The starting design is a nanobody of 122 residues, set against a SpoVG family protein from the Microgenomates group. It sits mainly over a strand, loop and strand of the target, gripping them with its three CDR loops and a little of its framework. Every structure and outcome here is computed, so the effects on binding may be believable but have not been measured.

Target sequence: MEMRDVKIKVFIKDKGNLIANANVSINTVLFSFVTIKGFQIWKSDRFNERLQEQVNITPPTKQTYGRYTPQVFFEDKNKWFELEQMVYDAFNTERQKGNSKPATEEVNIDDIPDNL

Starting nanobody: QVQLQESGGGLVQAGGSLRLSCAASGNLSSALFMGWYRQAPGKERELVAGIFRDDNIEYADSVKGRFTISRDNAKNTVYLQMNSLKPEDTAVYYCAVNIMIGYDYGDQEIYWGQGTQVTVSS

Predicted complex (target, then binder):
Amino acid sequence: MEMRDVKIKVFIKDKGNLIANANVSINTVLFSFVTIKGFQIWKSDRFNERLQEQVNITPPTKQTYGRYTPQVFFEDKNKWFELEQMVYDAFNTERQKGNSKPATEEVNIDDIPDNL
Amino acid sequence: QVQLQESGGGLVQAGGSLRLSCAASGNLSSALFMGWYRQAPGKERELVAGIFRDDNIEYADSVKGRFTISRDNAKNTVYLQMNSLKPEDTAVYYCAVNIMIGYDYGDQEIYWGQGTQVTVSS
Repeated sequence: MEMRDVKIKVFIKDKGNLIANANVSINTVLFSFVTIKGFQIWKSDRFNERLQEQVNITPPTKQTYGRYTPQVFFEDKNKWFELEQMVYDAFNTERQKGNSKPATEEVNIDDIPDNL
Repeated sequence: QVQLQESGGGLVQAGGSLRLSCAASGNLSSALFMGWYRQAPGKERELVAGIFRDDNIEYADSVKGRFTISRDNAKNTVYLQMNSLKPEDTAVYYCAVNIMIGYDYGDQEIYWGQGTQVTVSS
């Protein structure tokens, strides 16, 4: 049985600038799946060119002495950008579930002209 | 660049009150934290109070219950209401803004105001 190397679970937030949290599980050689909790997806005034949206995605951080202290660090920046995209894709999928269903159910019309 | 303009320092008797203001200007789109540090003679600069971009507030233990930080987002201004002042609060108070300068969560730079003197007489 093949296992995916990365699993992402998104939790949508409806609180100000923090718009979601994510848990990221990575299949490691030494320890099998390791789950990192506390990835954050923020509204941003800055456009993220990689994601094509005004969002900022961060690994888990701790707030101490006026700074965000990284609790997880990715030494290869390009690998971080790959994971960032995966988190964004999972976030985008999860938020679209809420948008598509009400519109489909509220449009109880046969928009195919008359031959249905 | 960010510029910080502090005001409100001065001389006050113990038990008195002061209100500090810090207005920030420039590019604040990547601001992570805005607040106050202080430095007394012969001591290291220490955090007093500040607000993170998620609206979490941090206070030094020595000022909890006496100092209150607040923010006016329309003016990019933070205020420090200092009540029940003690001689031990005597210091230069510095406004600070922490800015994310790169793509990664570890790239942060602090910008400092020029400082305002607070002196609490016994």

Numbering runs sequentially along each chain and follows no antibody scheme. The center of the site is the target's Gln63 to Tyr68. The binder's Leu32 and Phe33, in CDR1, rest on Tyr68 and Gly66 respectively, while Phe52 in CDR2 lies along the stretch and its neighbors reach the target's Trp42. The binder's framework meets Tyr65, and Asp104 in CDR3 forms a salt bridge with the target's Lys77. Each variant is built on the parent sequence, meaning the best design so far.

The Asp54Asn and Ile110Phe variant is predicted to be neither stronger nor weaker than the starting design. In CDR2, Asn54 keeps the aspartate's hydrogen bond to the target's Gln63 but comes away from Trp42. In CDR3, Phe110 packs against the target's Gly66 and Arg67, where isoleucine only grazed Arg67. The pose also shifts, so gains and losses may be canceling. Neither mutation is kept.

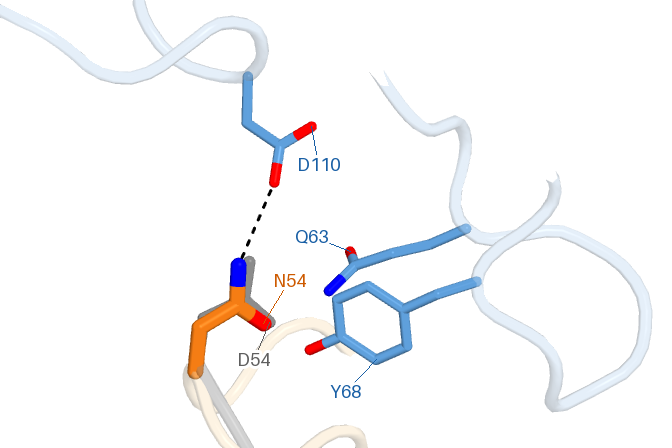
Asp54Asn near the target's Gln63, Tyr68 and Asp110, with the old binder laid onto the new pose; in the close-ups, the old side chain is gray, the new one orange and the target blue. Here and below, any dashes link polar atoms that lie close in one sampled model; the description keeps to bonds found in a majority of the models.

Phe52Tyr in the binder likely makes it better than the parent sequence. The ring still lies on the target's Gln63, Gly66 and Tyr68, though no longer on Arg67, and the residue now hydrogen bonds to the backbone of Thr64, Tyr65 and Gly66. Loops often leave backbone polar groups exposed, and tyrosine's hydroxyl probably pays off by satisfying them while the ring preserves most of the packing. This variant becomes the parent sequence.

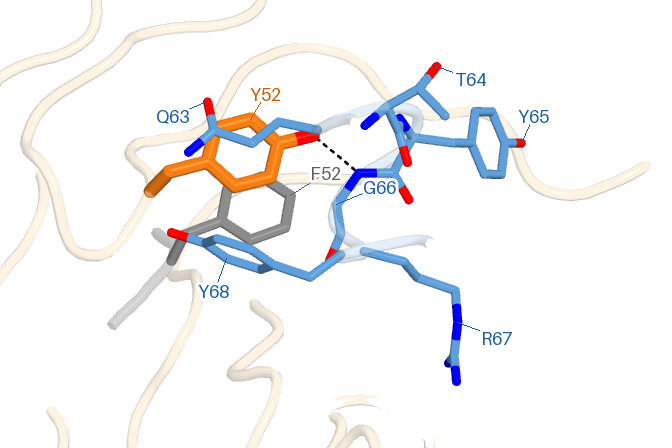
Phe52Tyr beside the target's residues from Gln63 to Tyr68.

Computationally, the binder carrying Tyr52Asn and Tyr105Trp compares very unfavorably with the parent sequence. No reliable pose emerges, so only the old contacts can guide us. Asparagine lacks the ring and reach of Tyr52, and tryptophan adds bulk in CDR3 where Tyr105 already fits against the target's Trp42, Thr58, Thr61 and Tyr68. Either could be responsible, and both are dropped.

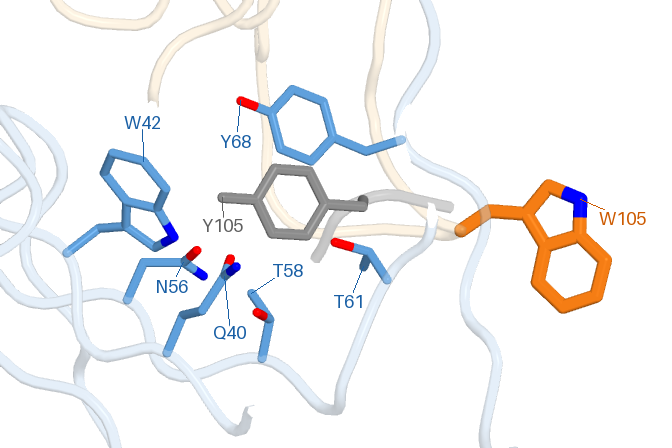
Tyr105Trp laid onto the earlier design's pose, among the target's Gln40, Trp42, Asn56, Thr58, Thr61 and Tyr68.

Predicted binding after Asp54Glu remains comparable. The longer side chain keeps the hydrogen bond to the target's Gln63, adds one to Tyr68, and packs on Trp42 and Tyr68. Elsewhere, however, the binder's Ser29 and Arg53 lose hydrogen bonds to the target's Asp45 and the backbone of Lys43. A busier side chain need not mean a better interface, and Asp54 stays.

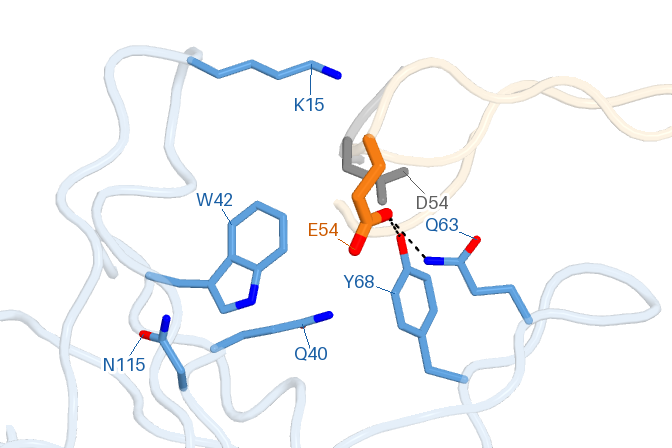
Asp54Glu with the target's Gln63, Tyr68, Trp42 and Gln40.

The Tyr52Glu and Tyr105Asp variant is modelled as much the weaker binder, and its placement on the target is uncertain. Both mutations trade a well-packed aromatic ring for a carboxylate. Charged groups are costly to pull out of water, and these cannot supply the flat surface that the tyrosines offered, which may explain the drop. The parent sequence is unchanged.

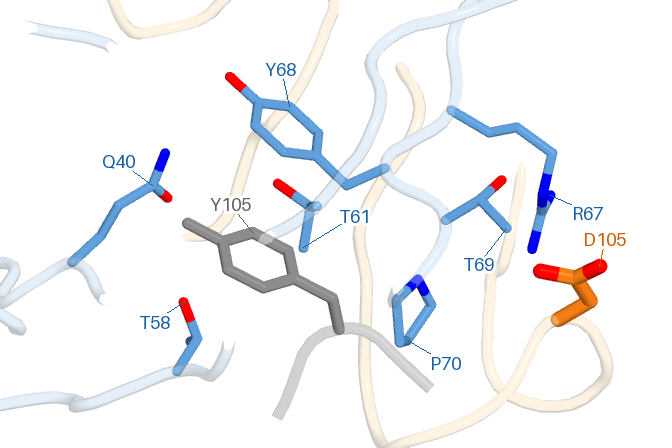
Tyr105Asp laid onto the earlier design's pose, near the target's Thr58, Thr61, Tyr68 and Pro70.

Leu32Arg likely gives a poorer binder than the parent sequence. Arginine keeps leucine's contact with the target's Tyr68, adds a hydrogen bond to it through the binder's backbone, and reaches Trp42. Meanwhile the binder's Arg53 loses hydrogen bonds to Tyr68 and the Lys43 backbone, and Tyr105 loses its bond to Trp42. The long, charged newcomer seems to unsettle its neighbors, so leucine is retained.

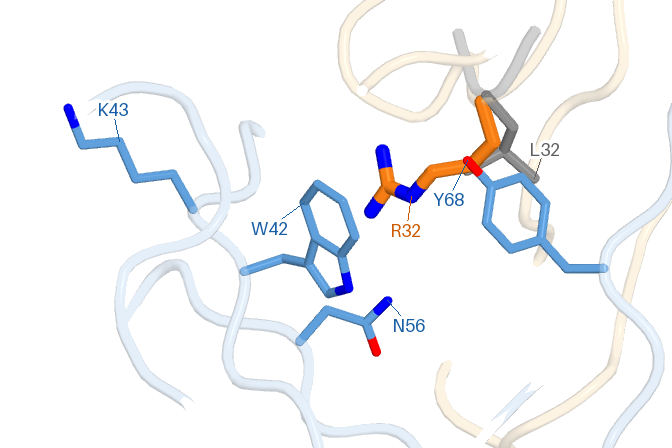
Leu32Arg beside the target's Trp42, Lys43, Asn56 and Tyr68.

In the calculations, the binder carrying Phe33Ile fares far worse than the parent sequence, and no convincing pose is found. Phe33 had looked modest, simply resting on the target's Gly66. But glycine has no side chain, so a flat ring can lie close against its backbone, and branched isoleucine probably cannot do the same despite being hydrophobic. The ring may also support the binder's own loops. Phe33 stays.

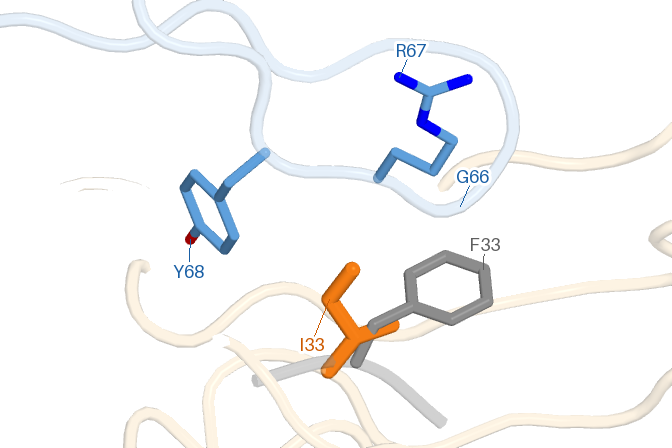
Phe33Ile facing the target's Gly66, Arg67 and Tyr68.

Predicted binding after Tyr52Gly and Tyr103Asp deteriorates sharply, leaving no dependable pose. Glycine removes the whole side chain that lay along the target's central loop. In CDR3, aspartate replaces a tyrosine that packed on the target's Asn48 and hydrogen bonded to the backbone of Phe47. The gap at position 52 is a natural suspect, though the pair cannot be separated here, and neither is kept.

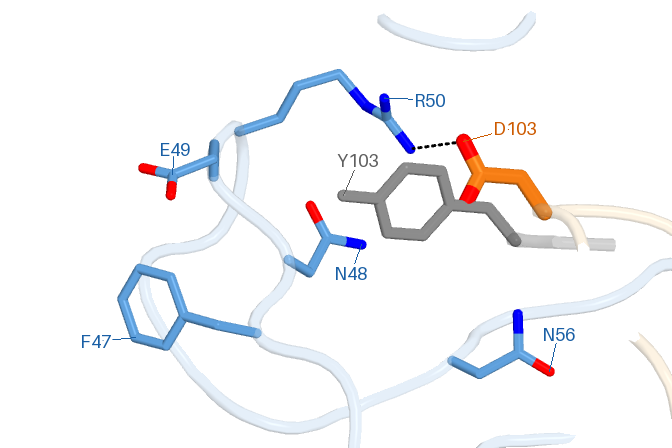
Tyr103Asp near the target's Phe47, Asn48, Glu49, Arg50 and Asn56.

The Phe33Asn and Tyr52Arg variant is expected to be by far the weaker binder, with no trustworthy placement. Both original rings packed on the target's Gly66, and their replacements are a small amide and a flexible, charged chain. The result fits the idea that this loop needs aromatic cover, and the variant is set aside.

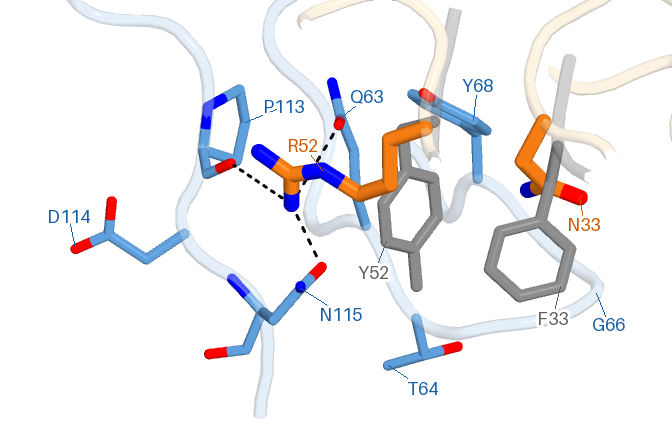
Tyr52Arg and Phe33Asn around the target's Gln63, Thr64, Gly66 and Tyr68.

Tyr52Arg with Arg53Ala likely makes a much poorer binder than the parent sequence, and the model cannot place it with confidence. Phe33 is intact this time, but the Tyr52 ring is gone. Alanine also removes a side chain that packed on the target's Trp42 and hydrogen bonded to the Lys43 backbone. CDR2 probably loses its hold on two patches together, and both mutations are discarded.

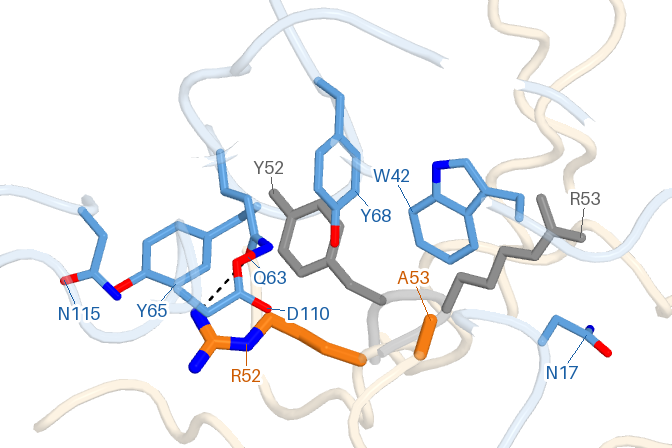
Tyr52Arg and Arg53Ala with the target's Trp42, Gln63, Tyr65 and Tyr68.

Computationally, the binder carrying Ser30Gly and Tyr105Phe compares favorably with the parent sequence. In CDR1, Ser30 only brushed the target's Arg46, whereas Gly30 hydrogen bonds through its backbone to Asp45, and the neighboring Ser29 gains a backbone bond to Arg46. Glycine's flexibility may let the loop settle closer. Phe105 gives up tyrosine's contacts with the target's Trp42 but still packs on Thr58, Thr61 and Tyr68. The credit cannot be divided, and both mutations enter the parent sequence.

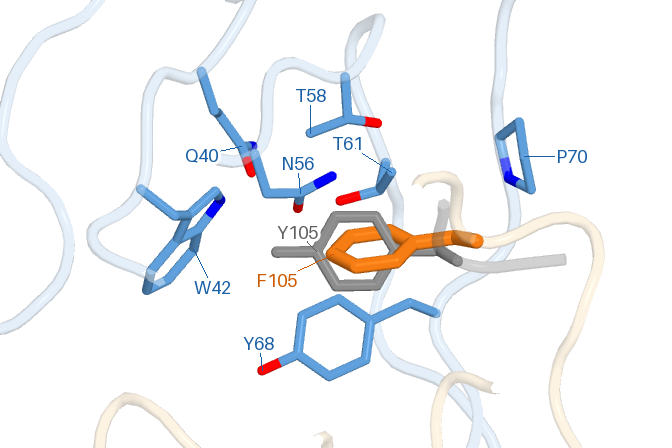
Tyr105Phe among the target's Trp42, Thr58, Thr61, Tyr68 and Pro70.

Modelled binding after Asn56Ser and Ile99Ala deteriorates. The binder's Ser56, in CDR2, hydrogen bonds to the target's Gln63 just as asparagine did. In CDR3, Ala99 loses only isoleucine's faint touch on the target's Arg46. These contacts do not really explain the decline, though the smaller side chains might support the loops less well. Neither is carried forward.

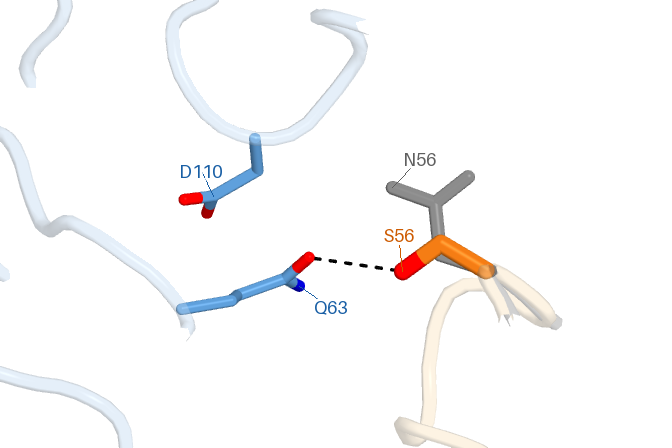
The binder's Asn56Ser near the target's Gln63 and Asp110.

The Ile101Met and Tyr103Ser variant is predicted to be about as strong as the parent sequence. Met101 makes a backbone hydrogen bond to the target's Arg46, which isoleucine scarcely reached. Ser103 gives up the tyrosine's contacts with the target's Phe47 and Asn48, but bonds to Arg50 and keeps its backbone link to the target's Asn56. This part of CDR3 appears able to exchange one set of contacts for another. The parent sequence stands.

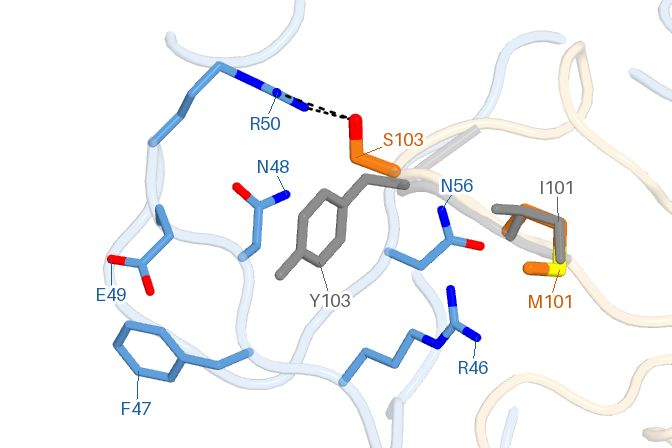
Tyr103Ser and Ile101Met along the target's Arg46 to Arg50, with its Asn56.

Tyr52Thr with Phe105Leu likely yields a far poorer binder, with no well-defined pose. Threonine has a hydroxyl, but is probably too short to put it where tyrosine did. Leucine is hydrophobic, but lacks the flat face that Phe105 presented to the target's Thr58, Thr61 and Tyr68. Keeping one property of each residue does not seem to be enough for this pair, and both mutations are dropped.

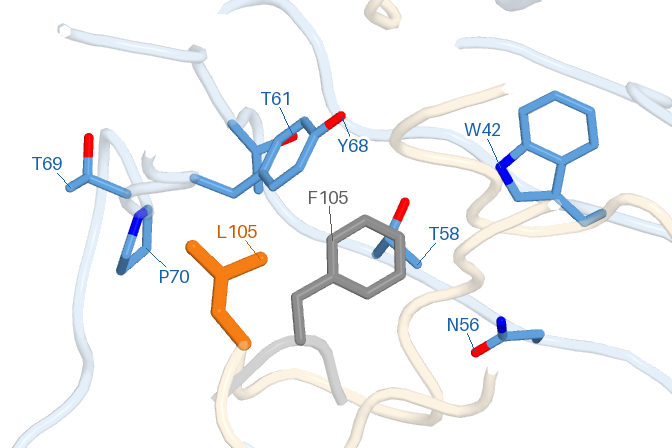
Phe105Leu among the target's Trp42, Thr58, Thr61, Tyr68 and Pro70.

In the calculations, the binder carrying Ile110Met binds comparably to the parent sequence. Methionine packs on the target's Arg67 as isoleucine does, while the binder's Glu58 loses a hydrogen bond to the Gly66 backbone. The position seems to accept different hydrophobic shapes, and Ile110 remains.

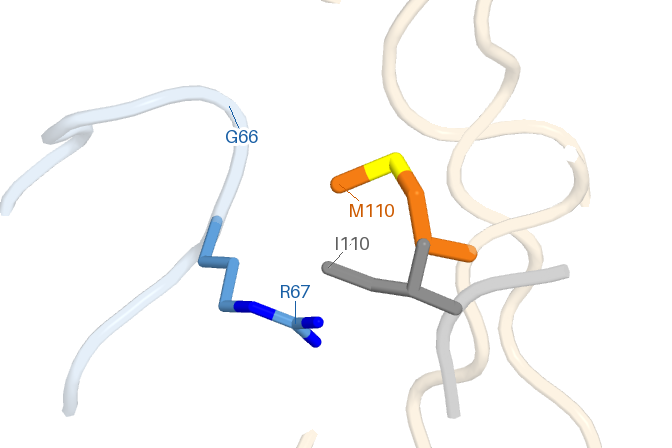
Ile110Met beside the target's Gly66 and Arg67.

Predicted binding after Ile101Lys and Phe105Tyr improves. The restored tyrosine regains its hydrogen bond to the target's Trp42 and packs on Pro70 as well as Thr58, Thr61 and Tyr68. Lys101, like isoleucine, hardly meets the target's Arg46, so contacts suggest no role for it. It is tempting to credit the hydroxyl, but the opposite swap at 105 was also part of an improvement, and neither swap was tried alone. Both mutations are kept.

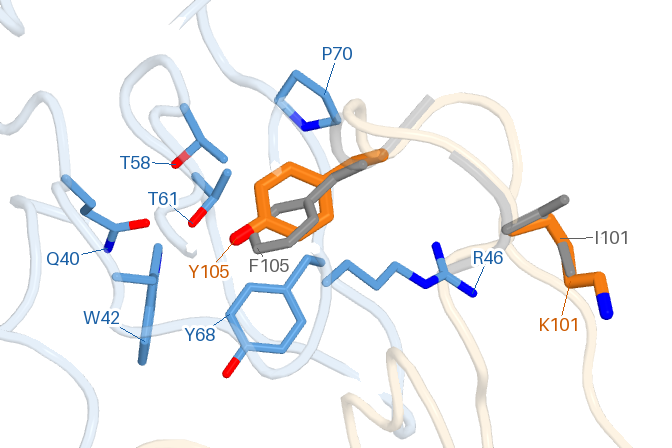
Phe105Tyr and Ile101Lys with the target's Trp42, Arg46, Thr58, Thr61, Tyr68 and Pro70.

This variant is the best design overall. It differs from the start by Ser30Gly, Phe52Tyr and Ile101Lys, and is predicted to bind far better, although confidence in its modelled interface is only moderate.

Final nanobody: QVQLQESGGGLVQAGGSLRLSCAASGNLSGALFMGWYRQAPGKERELVAGIYRDDNIEYADSVKGRFTISRDNAKNTVYLQMNSLKPEDTAVYYCAVNIMKGYDYGDQEIYWGQGTQVTVSS

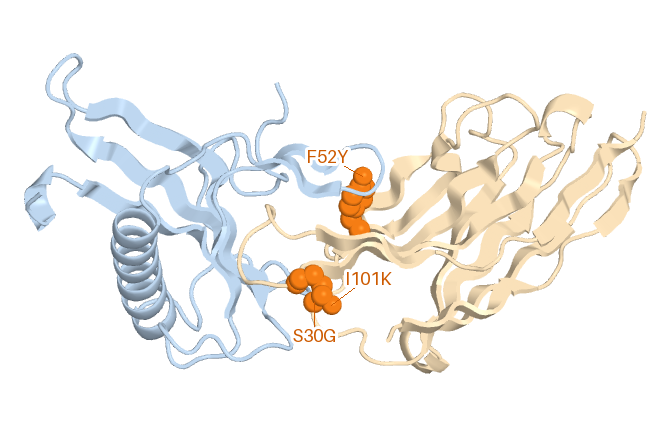
The final complex, with the target in pale blue, the binder in pale orange and the side chains that differ from the start as orange spheres.

For this target, the predictions favor aromatic rings against the stretch from Gln63 to Tyr68. The binder's position 52 does best with tyrosine, which both packs and hydrogen bonds to the target's backbone, and position 33 favors phenylalanine over Gly66. Position 105 suits tyrosine or phenylalanine, lying against the target's Thr58, Thr61 and Tyr68. Around these, the best design keeps leucine at 32, polar CDR2 side chains bonded to the target's Gln63, and the salt bridge from Asp104 to the target's Lys77. A flexible glycine at 30 may help CDR1 meet the target's Asp45 and Arg46, while binder positions 54, 101, 103 and 110 leave some room for variation.

The predictions weigh against arginine at 32, against shrinking 56 and 99 together, and most heavily against losing the ring at 33 or 52. Every variant lacking either ring fares far worse, though only position 33 shows this through a single mutation.